The target is an AAA family ATPase from Vibrionaceae.

Target sequence: MPKIIFVSGVHGVGKSTLCGKLSEKFRWSHYSCSDLIKENSDYVEGTKLVSSADKNQQALLIGLSQLTEEVVLLDGHFCLLNDEEQVIELSFEVFDAISPSAILLVTCEEETIHQRLKQRGGHVISLDKLAELQKHEILRSKHYSSQSNCKLFDYRSPNPCADLMLDLRTCV

Starting minibinder sequence: SEKEEVIKFFEKIMEERGLEVYVLKISRFGNYWLFKVKPKDDLNLLIYVIIRNEDGKFKLVAINSKRLPQ

Predicted starting complex, target first:
């Protein structure tokens, strides 16, 4: 079973860039929750025979069970926006099932995230909603860290990550 | 051991369902146990049986399957 570093942060915060640097330095594989869920969604389509659980949680667990690496960077979120742009907090049962060895919380100035999202194109939520989402992500990830006694590392994008790399190496 | 106990629980579920299976892999994630299996009479079907340990009591969470391409 791989040791999982759960990389938390809102979309556009710089998780992929940081994970790329960590992967190059430590040769850790990088996966996303959304990709693992998508790749395994065919297992959870159709009729279930016994007690139901969140289909996304089941697809994620199936995806995680297929991993063979010793250490994995798993990016995702503790919070998301629904279609009405309301912040939804994910159940801690999801993160208990993941059983992360550490949480890496990635934050960035909201205006910077907003500009990155605009440059990518497509629909961009308002700066106010982005700020609300990042606030909830920070609070929820820290709440889970405290409740689960899982070590949490703060990283502010785009700061240098050398000190973070030293701290993470001692954790895993 | 908890693994021996969850295997007994898994075997009881298979018996109740009338399934004879090859067990390909057993994985643990926190309180969850995942059994990757194939029915002996249908090797194109891949099944994950997901079991949760709730304070020493096992519960069947899901039986999820997909049909493999031929």
């Amino acid at each position: 079973m791989p040791k999982i570093i759960f990389v938390s942060g809102v979309h556009g915060v710089g998780k992929s860039t940081l994970c790329g640097k960590l992967s190059e330095k430590f040769r850790w594989s990088h996966y996303s929750c959304s990709d693992l869920i998508k790749e395994n969604s065919d297992y959870v389509e159709g009729t279930k025979l016994v007690s139901s659980a969140d289909k996304n949680q089941q697809a994620l667990l199936i995806g995680l069970s297929q991993l063979t690496e010793e250490v994995v960077l798993l990016d995702g979120h503790f919070c998301l926006l629904n279609d009405e742009e309301q912040v939804i907090e994910l159940s801690f049962e999801v993160f208990d099932a993941i059983s992360p060895s550490a949480i890496l919380l990635v934050t960035c100035e909201e205006e910077t995230i907003h500009q990155r999202l605009k440059q990518r194109g497509g629909h961009v939520i308002s700066l106010d909603k982005l700020a609300e989402l990042q606030k909830h992500e920070i609070l929820r990830s820290k709440h889970y860290s405290s409740q689960s006694n899982c070590k949490l590392f703060d990283y502010r994008s785009p700061n240098p990550c050398a000190d973070l790399m030293l701290d993470l190496r001692t954790c895993v | 051991s908890e693994k021996e106990e969850v295997i007994k629980f898994f075997e009881k579920i298979m018996e109740e369902r009338g399934l004879e299976v090859y067990v390909l892999k057993i994985s643990r994630f926190g309180n969850y146990w995942l059994f990757k299996v194939k029915p002996k009479d249908d090797l194109n079907l891949l099944i994950y049986v997901i079991i949760r340990n709730e304070d020493g009591k096992f519960k069947l969470v899901a039986i999820n399957s997909k049909r493999l391409p031929q």

All structures and outcomes described here are computational predictions, evaluated at the binding interface rather than measured.

## Design 1: G30H

G30H places a histidine in a binder loop, where glycine only grazes the target's D96, A97 and S99. The design is predicted to bind worse, so the starting sequence remains the working design. No reliable binding pose emerges, leaving the histidine's contacts unknown. The loop may need glycine's flexibility or lack room for a side chain.

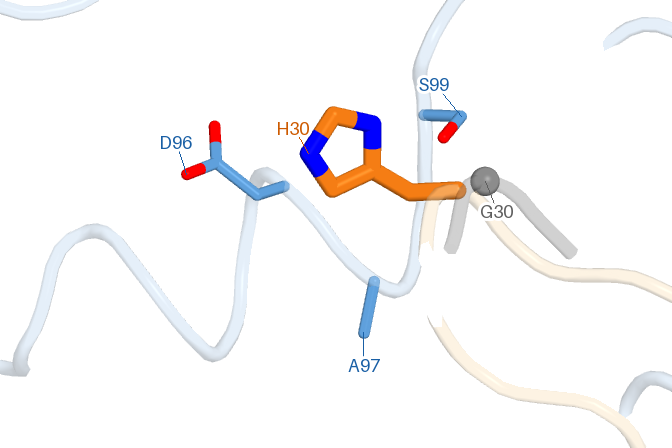
G30H near target D96, A97 and S99, with the old residue in gray, the new one in orange and the target's residues in blue. The close-ups each come from a single predicted structure, whose polar contacts are dashed; the text goes by what most predictions agree on, which may be fewer bonds.

## Design 2: L60M and S65A

Both mutations lie on the binder's fourth strand, where L60 lightly touches target V50 and the binder's S65 brushes target D42 and Y43. Predicted binding is worse, and neither is kept. The variant cannot be placed confidently on the target, and such faint original contacts do not explain the loss.

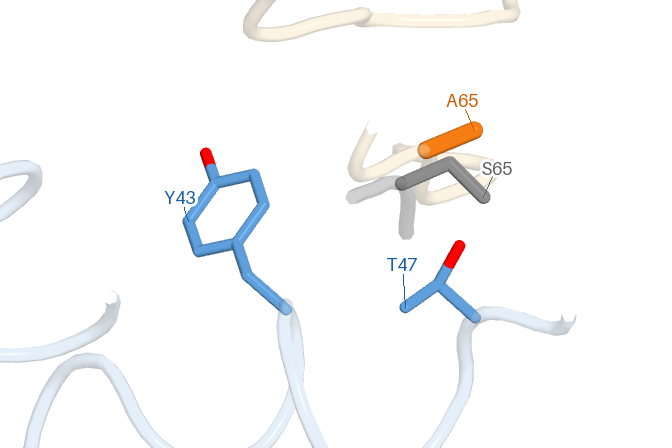
The binder's S65A beside target Y43 and T47.

## Design 3: F29L

On the binder's first strand, F29 rests against a largely hydrophobic patch formed by target M1, I4, L61, L64 and S65. With leucine in its place, the design is predicted to bind better and becomes the working design. L29 retains all of those partners except I4. A smaller, branched side chain may settle into this patch more easily than a flat ring, while still covering its nonpolar surface.

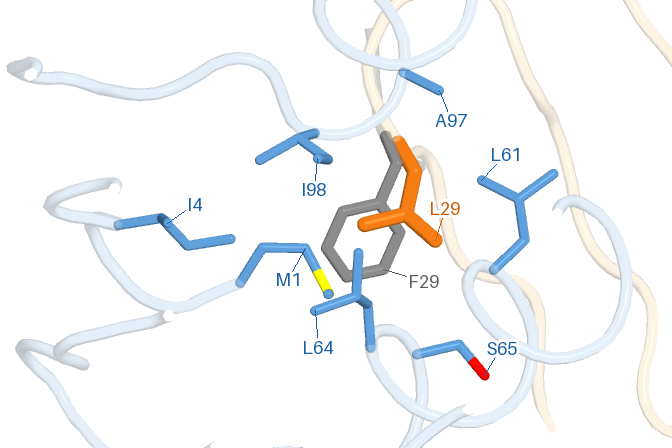
F29L among target M1, I4, L61, L64, S65, A97 and I98.

## Design 4: L46K and Y48D

These mutations introduce charges on the binder's third strand. Its L46 and Y48 both lie against target Y43, and Y48 also contacts target I62 and hydrogen-bonds to target Q66. The pair is predicted to bind far worse and is dropped. No dependable pose is found. Burying charges against nonpolar surface is a plausible cost, though the two effects cannot be separated.

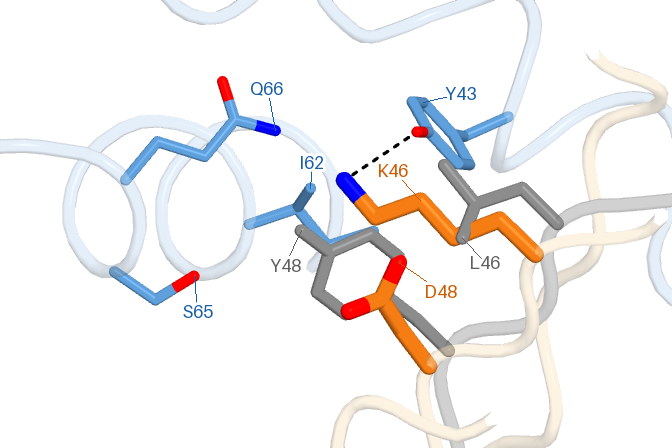
Y48D and L46K with target Y43, I62, S65 and Q66.

## Design 5: L34G and V61L

L34G removes a side chain from the binder's second strand that packs against target L61 and I62. V61L enlarges one on the fourth strand that just reaches target L49 and Q58. Binding is predicted to be far worse, and the working design stands. The complex has no trustworthy arrangement to inspect. Lost hydrophobic packing at binder position 34 is a likely cause, but V61L may contribute.

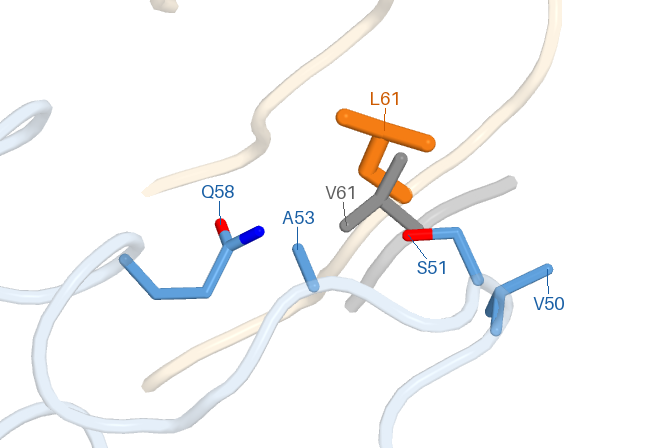
V61L near target V50, S51, A53 and Q58.

## Design 6: N64F

N64F replaces a fourth-strand asparagine that sits against target Y43 and hydrogen-bonds to target Q58. This design is predicted to bind worse and is set aside. The ring touches target Y43, E45, K55, Q58 and I62, but the hydrogen bond is gone. Elsewhere, binder R52 loses its salt bridge to target E93, and binder A62 its packing against target Q58. Broader contact apparently fails to repay these losses.

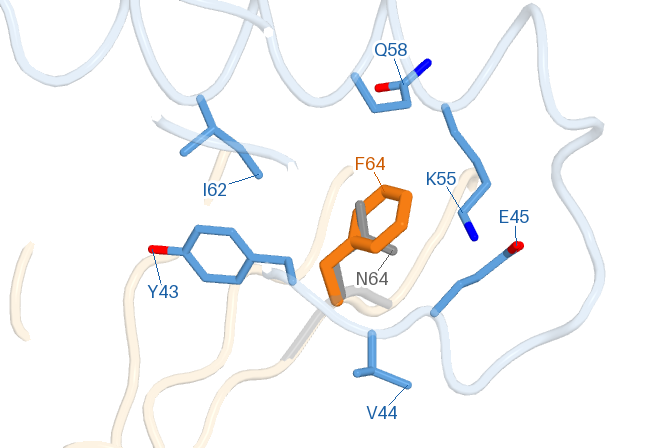
N64F with target Y43, V44, E45, K55, Q58 and I62.

## Design 7: R28V and Y32I

The binder's R28, on the first strand, hardly touches target M1. Its Y32, on the second, hydrogen-bonds to target Q57 and E93 and leans on target L61 and A97. Changing them to valine and isoleucine gives far worse predicted binding, so both are discarded. The pose is uncertain, but isoleucine's side chain cannot supply tyrosine's hydrogen bonds. That makes Y32I the likelier cause, without excluding R28V.

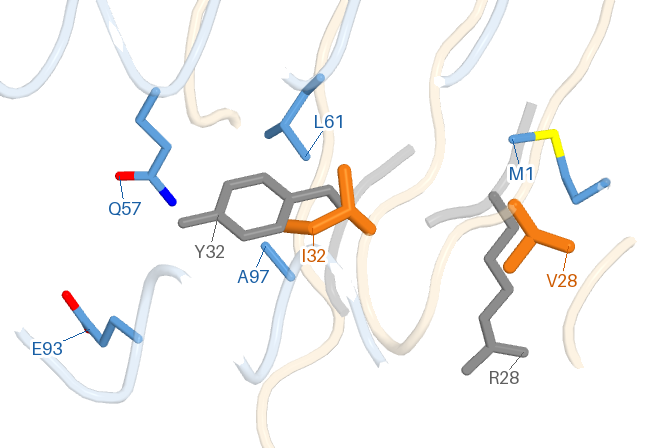
Y32I and R28V with target M1, Q57, L61, E93 and A97.

## Design 8: S27Q and L34Y

S27Q lengthens a first-strand residue that skims target S65, while L34Y puts an aromatic ring where leucine meets target L61 and I62. The result is predicted to bind far worse than the working design, which is unchanged. No convincing pose is available. Tyrosine may be too bulky here, just as glycine may be too small, although neither is tested alone.

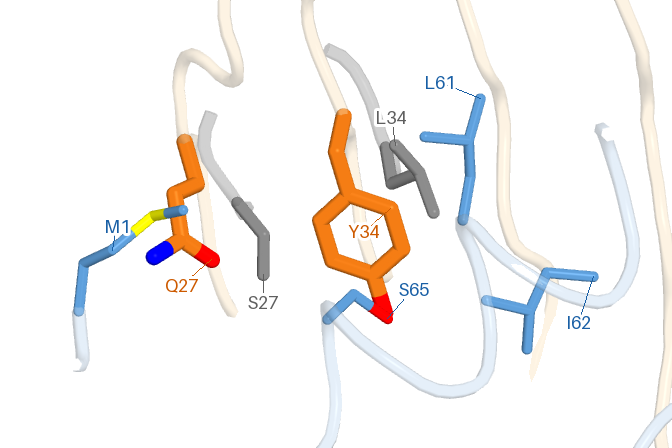
L34Y and S27Q beside target M1, L61, I62 and S65.

## Design 9: A62G

A62G removes a methyl group on the binder's fourth strand that presses against target Q58. The design is predicted to bind better, and A62G joins F29L in the working design. Glycine makes only faint contact with Q58, while the neighboring binder V61 now packs against it. Removing the methyl may let the strand settle more comfortably around this target glutamine.

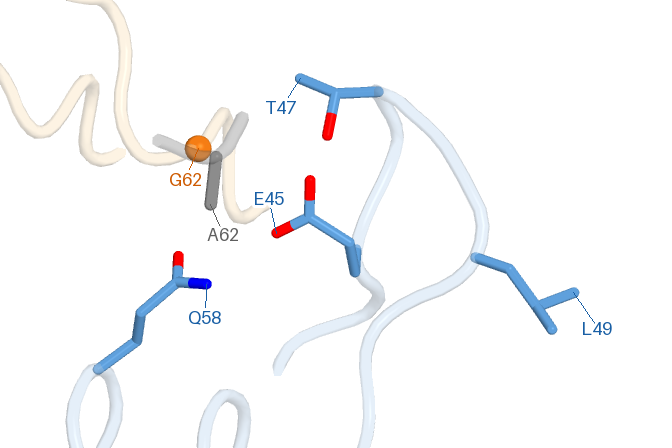
A62G near target E45, T47, L49 and Q58.

## Design 10: K25T and I50T

Threonine replaces two binder residues: first-strand K25, which hydrogen-bonds to the backbone of target S65, and third-strand I50, which rests on target Q58. Together the mutations are predicted to make binding far worse, and neither carries forward.

T25 has no lasting contact with the target, and T50 only brushes target Q58 and L61. Both side chains seem too short to do their predecessors' work, and new packing between binder L60 and target V50 does not compensate.

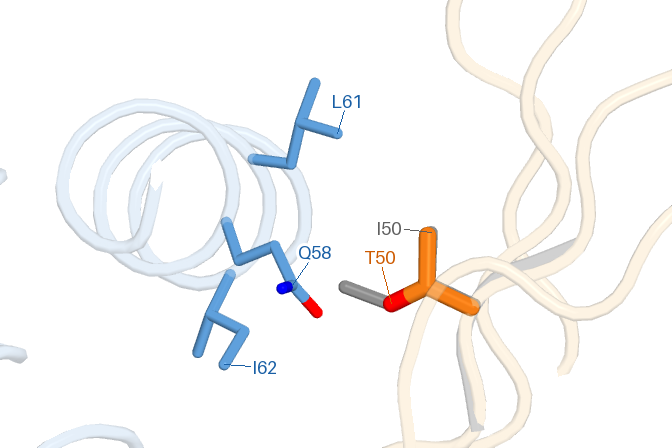
I50T with target Q58, L61 and I62.

## Design 11: K25R and G30D

K25R keeps the positive charge of the lysine bonded to the backbone of target S65. G30D adds an acid where the loop glycine grazes target D96, A97 and S99. Predicted to bind far worse, this design is dropped.

R25 loses the hydrogen bond and merely skims target S65 and T68, so charge alone seems insufficient. D30 lightly touches target D96 and S99. Repulsion from D96 is possible, and a need for glycine would also fit G30H, but either mutation could drive the loss.

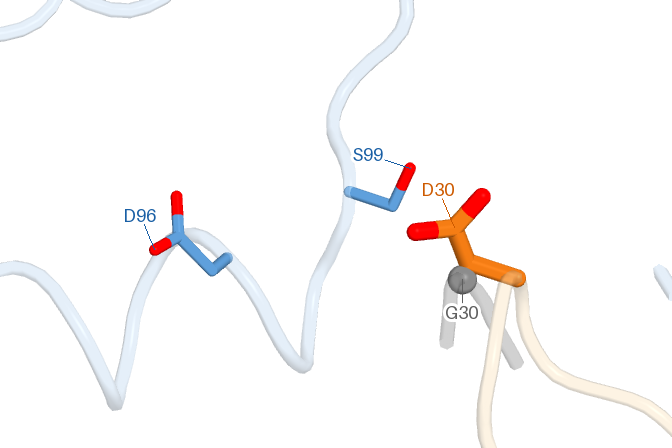
G30D beside target D96 and S99.

## Design 12: Y48N

Y48N shrinks the third-strand tyrosine that contacts target Y43 and I62 and hydrogen-bonds to target Q66. The prediction is for worse binding, so tyrosine stays. N48 still touches Y43 and I62, but its hydrogen bond goes to Y43. Binder K36 now bonds to target Q66, and binder L34 gains contact with target S65. These adjustments probably cannot replace the surface that the aromatic ring buries.

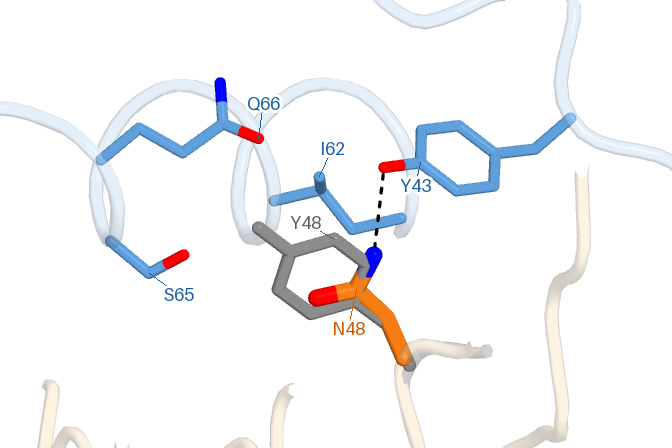
Y48N with target Y43, I62, S65 and Q66.

## Design 13: L46E and V61T

In the working design, third-strand L46 only grazes target Y43, and fourth-strand V61 packs against target Q58. With glutamate and threonine at these positions, the binder is predicted to bind better, and both mutations enter the working design.

E46 lies against target Y43 and hydrogen-bonds to it, while T61 hydrogen-bonds to target Q58. Binder I50 also gains packing with target L61, and binder K66 with target D42. Supplying partners for the target's polar groups probably helps, though neither mutation can be credited alone.

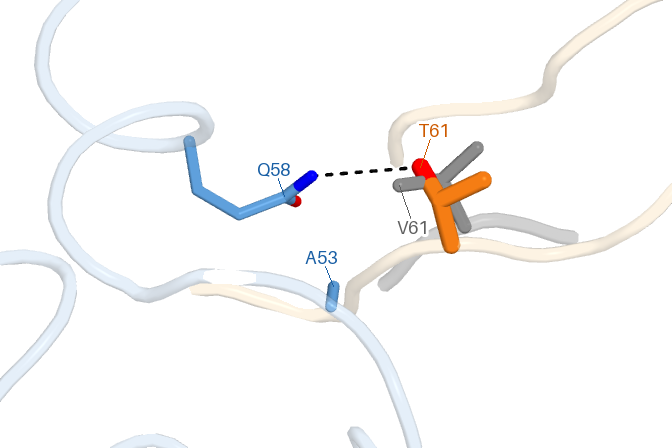
V61T near target A53 and Q58.

## Design 14: R17K and L34K

Lysine replaces both R17, which barely reaches target L49 from the binder's first helix, and binder L34, which covers target L61 and I62. The design is predicted to bind far worse and is not adopted. Its pose is unresolved. A charge is probably costly against these hydrophobic residues, consistent with a preference for leucine, although R17K's share is unknown.

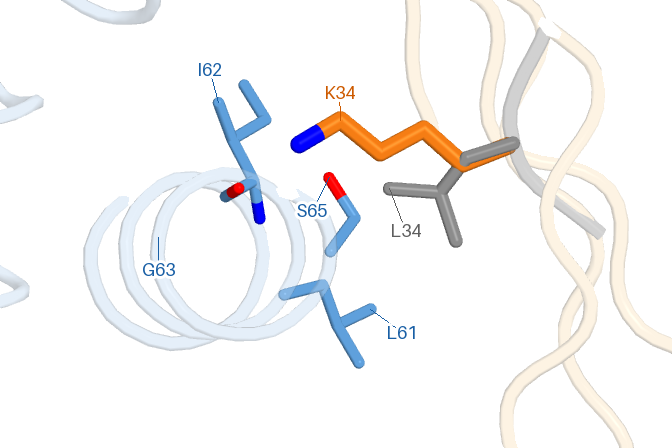
L34K, laid onto the working design's pose, with target L61, I62, G63 and S65.

## Design 15: N64F

N64F is now made in a working design whose asparagine contacts target Y43, V44 and I62 and hydrogen-bonds to target T47 and Q58. Again binding is predicted to be worse, and N64 is retained.

F64 touches target Y43, E45, Q58 and I62 but makes neither hydrogen bond. Binder Y32 gains a hydrogen bond to target E93, binder L60 packing with target L49, and binder I63 a backbone hydrogen bond to target G46. However, binder I50 loses its packing with target L61, and binder S65 its backbone bond to target Y43. The same outcome in two backgrounds suggests that the small polar amide suits this site better than a ring.

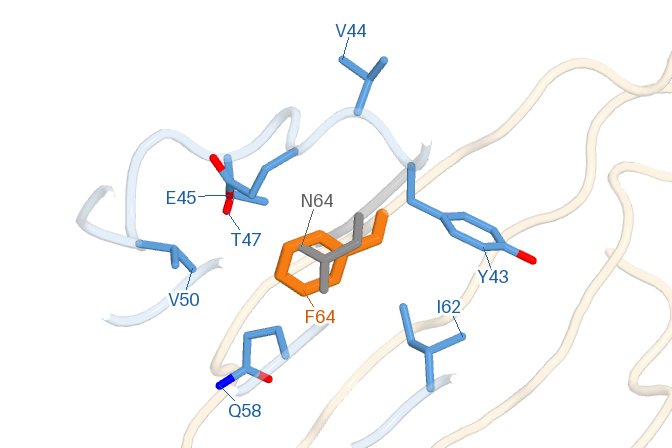
N64F among target Y43, V44, E45, T47, V50, Q58 and I62.

## Design 16: K66I

K66I removes the charge of a fourth-strand lysine that lies along target D42 and Y43 and forms a salt bridge with D42. The variant is predicted to bind worse, so lysine remains. Isoleucine still packs against both residues, which points to the missing salt bridge as the likely cost.

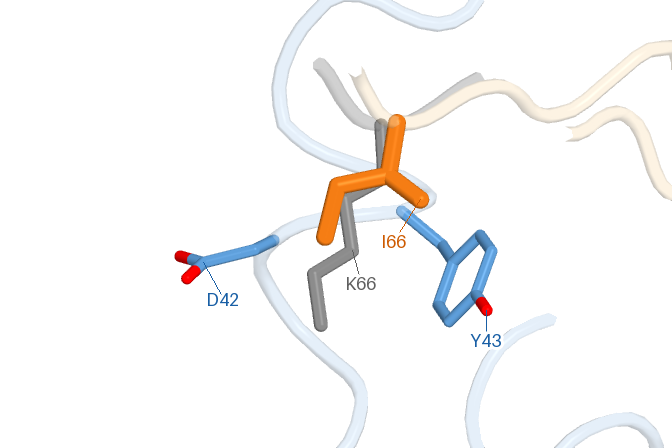
K66I beside target D42 and Y43.

## What the predictions favor

The best design overall is design 13, which carries F29L, L46E, V61T and A62G. It is predicted to bind far better than the start, with a confidently modelled interface.

Final sequence: SEKEEVIKFFEKIMEERGLEVYVLKISRLGNYWLFKVKPKDDLNLEIYVIIRNEDGKFKLTGINSKRLPQ

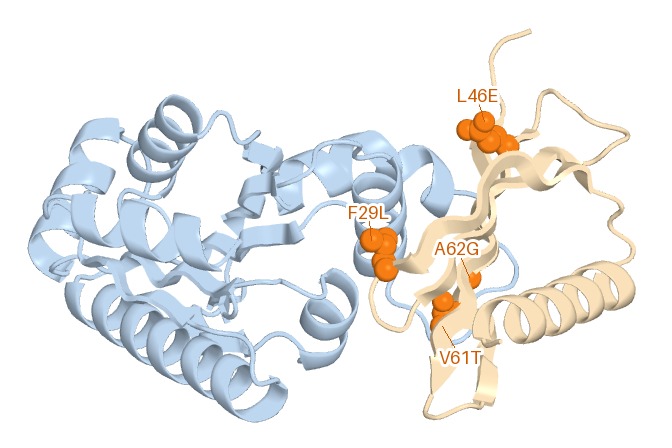
The final complex, with the target in pale blue, the binder in pale orange and the side chains that differ from the start as orange spheres.

The predictions favor a binder whose strands cover the target's helical surface around L61, I62 and L64 with well-fitted hydrophobic side chains: leucines at binder positions 29 and 34, and isoleucine at 50. Tyrosines at 32 and 48 combine packing with hydrogen bonds to target Q57 and Q66, respectively.

Around target Y43 and Q58, polar partners are favored. Binder E46 and the backbone of binder S65 bond to Y43, while binder T61 and N64 bond to Q58, with glycine at 62 apparently making room. Positive side chains complete the interface: binder K25 reaches the backbone of target S65, and binder R52 and K66 pair with target E93 and D42, respectively.

Single mutations argue against histidine at binder position 30, asparagine at 48, phenylalanine at 64 and isoleucine at 66. Paired mutations suggest, less directly, avoiding a charge or a large size change at 34, an acid at 30 or 48, and replacement of K25, Y32 or I50. Throughout, the predictions favor fit and matched polar groups over added bulk.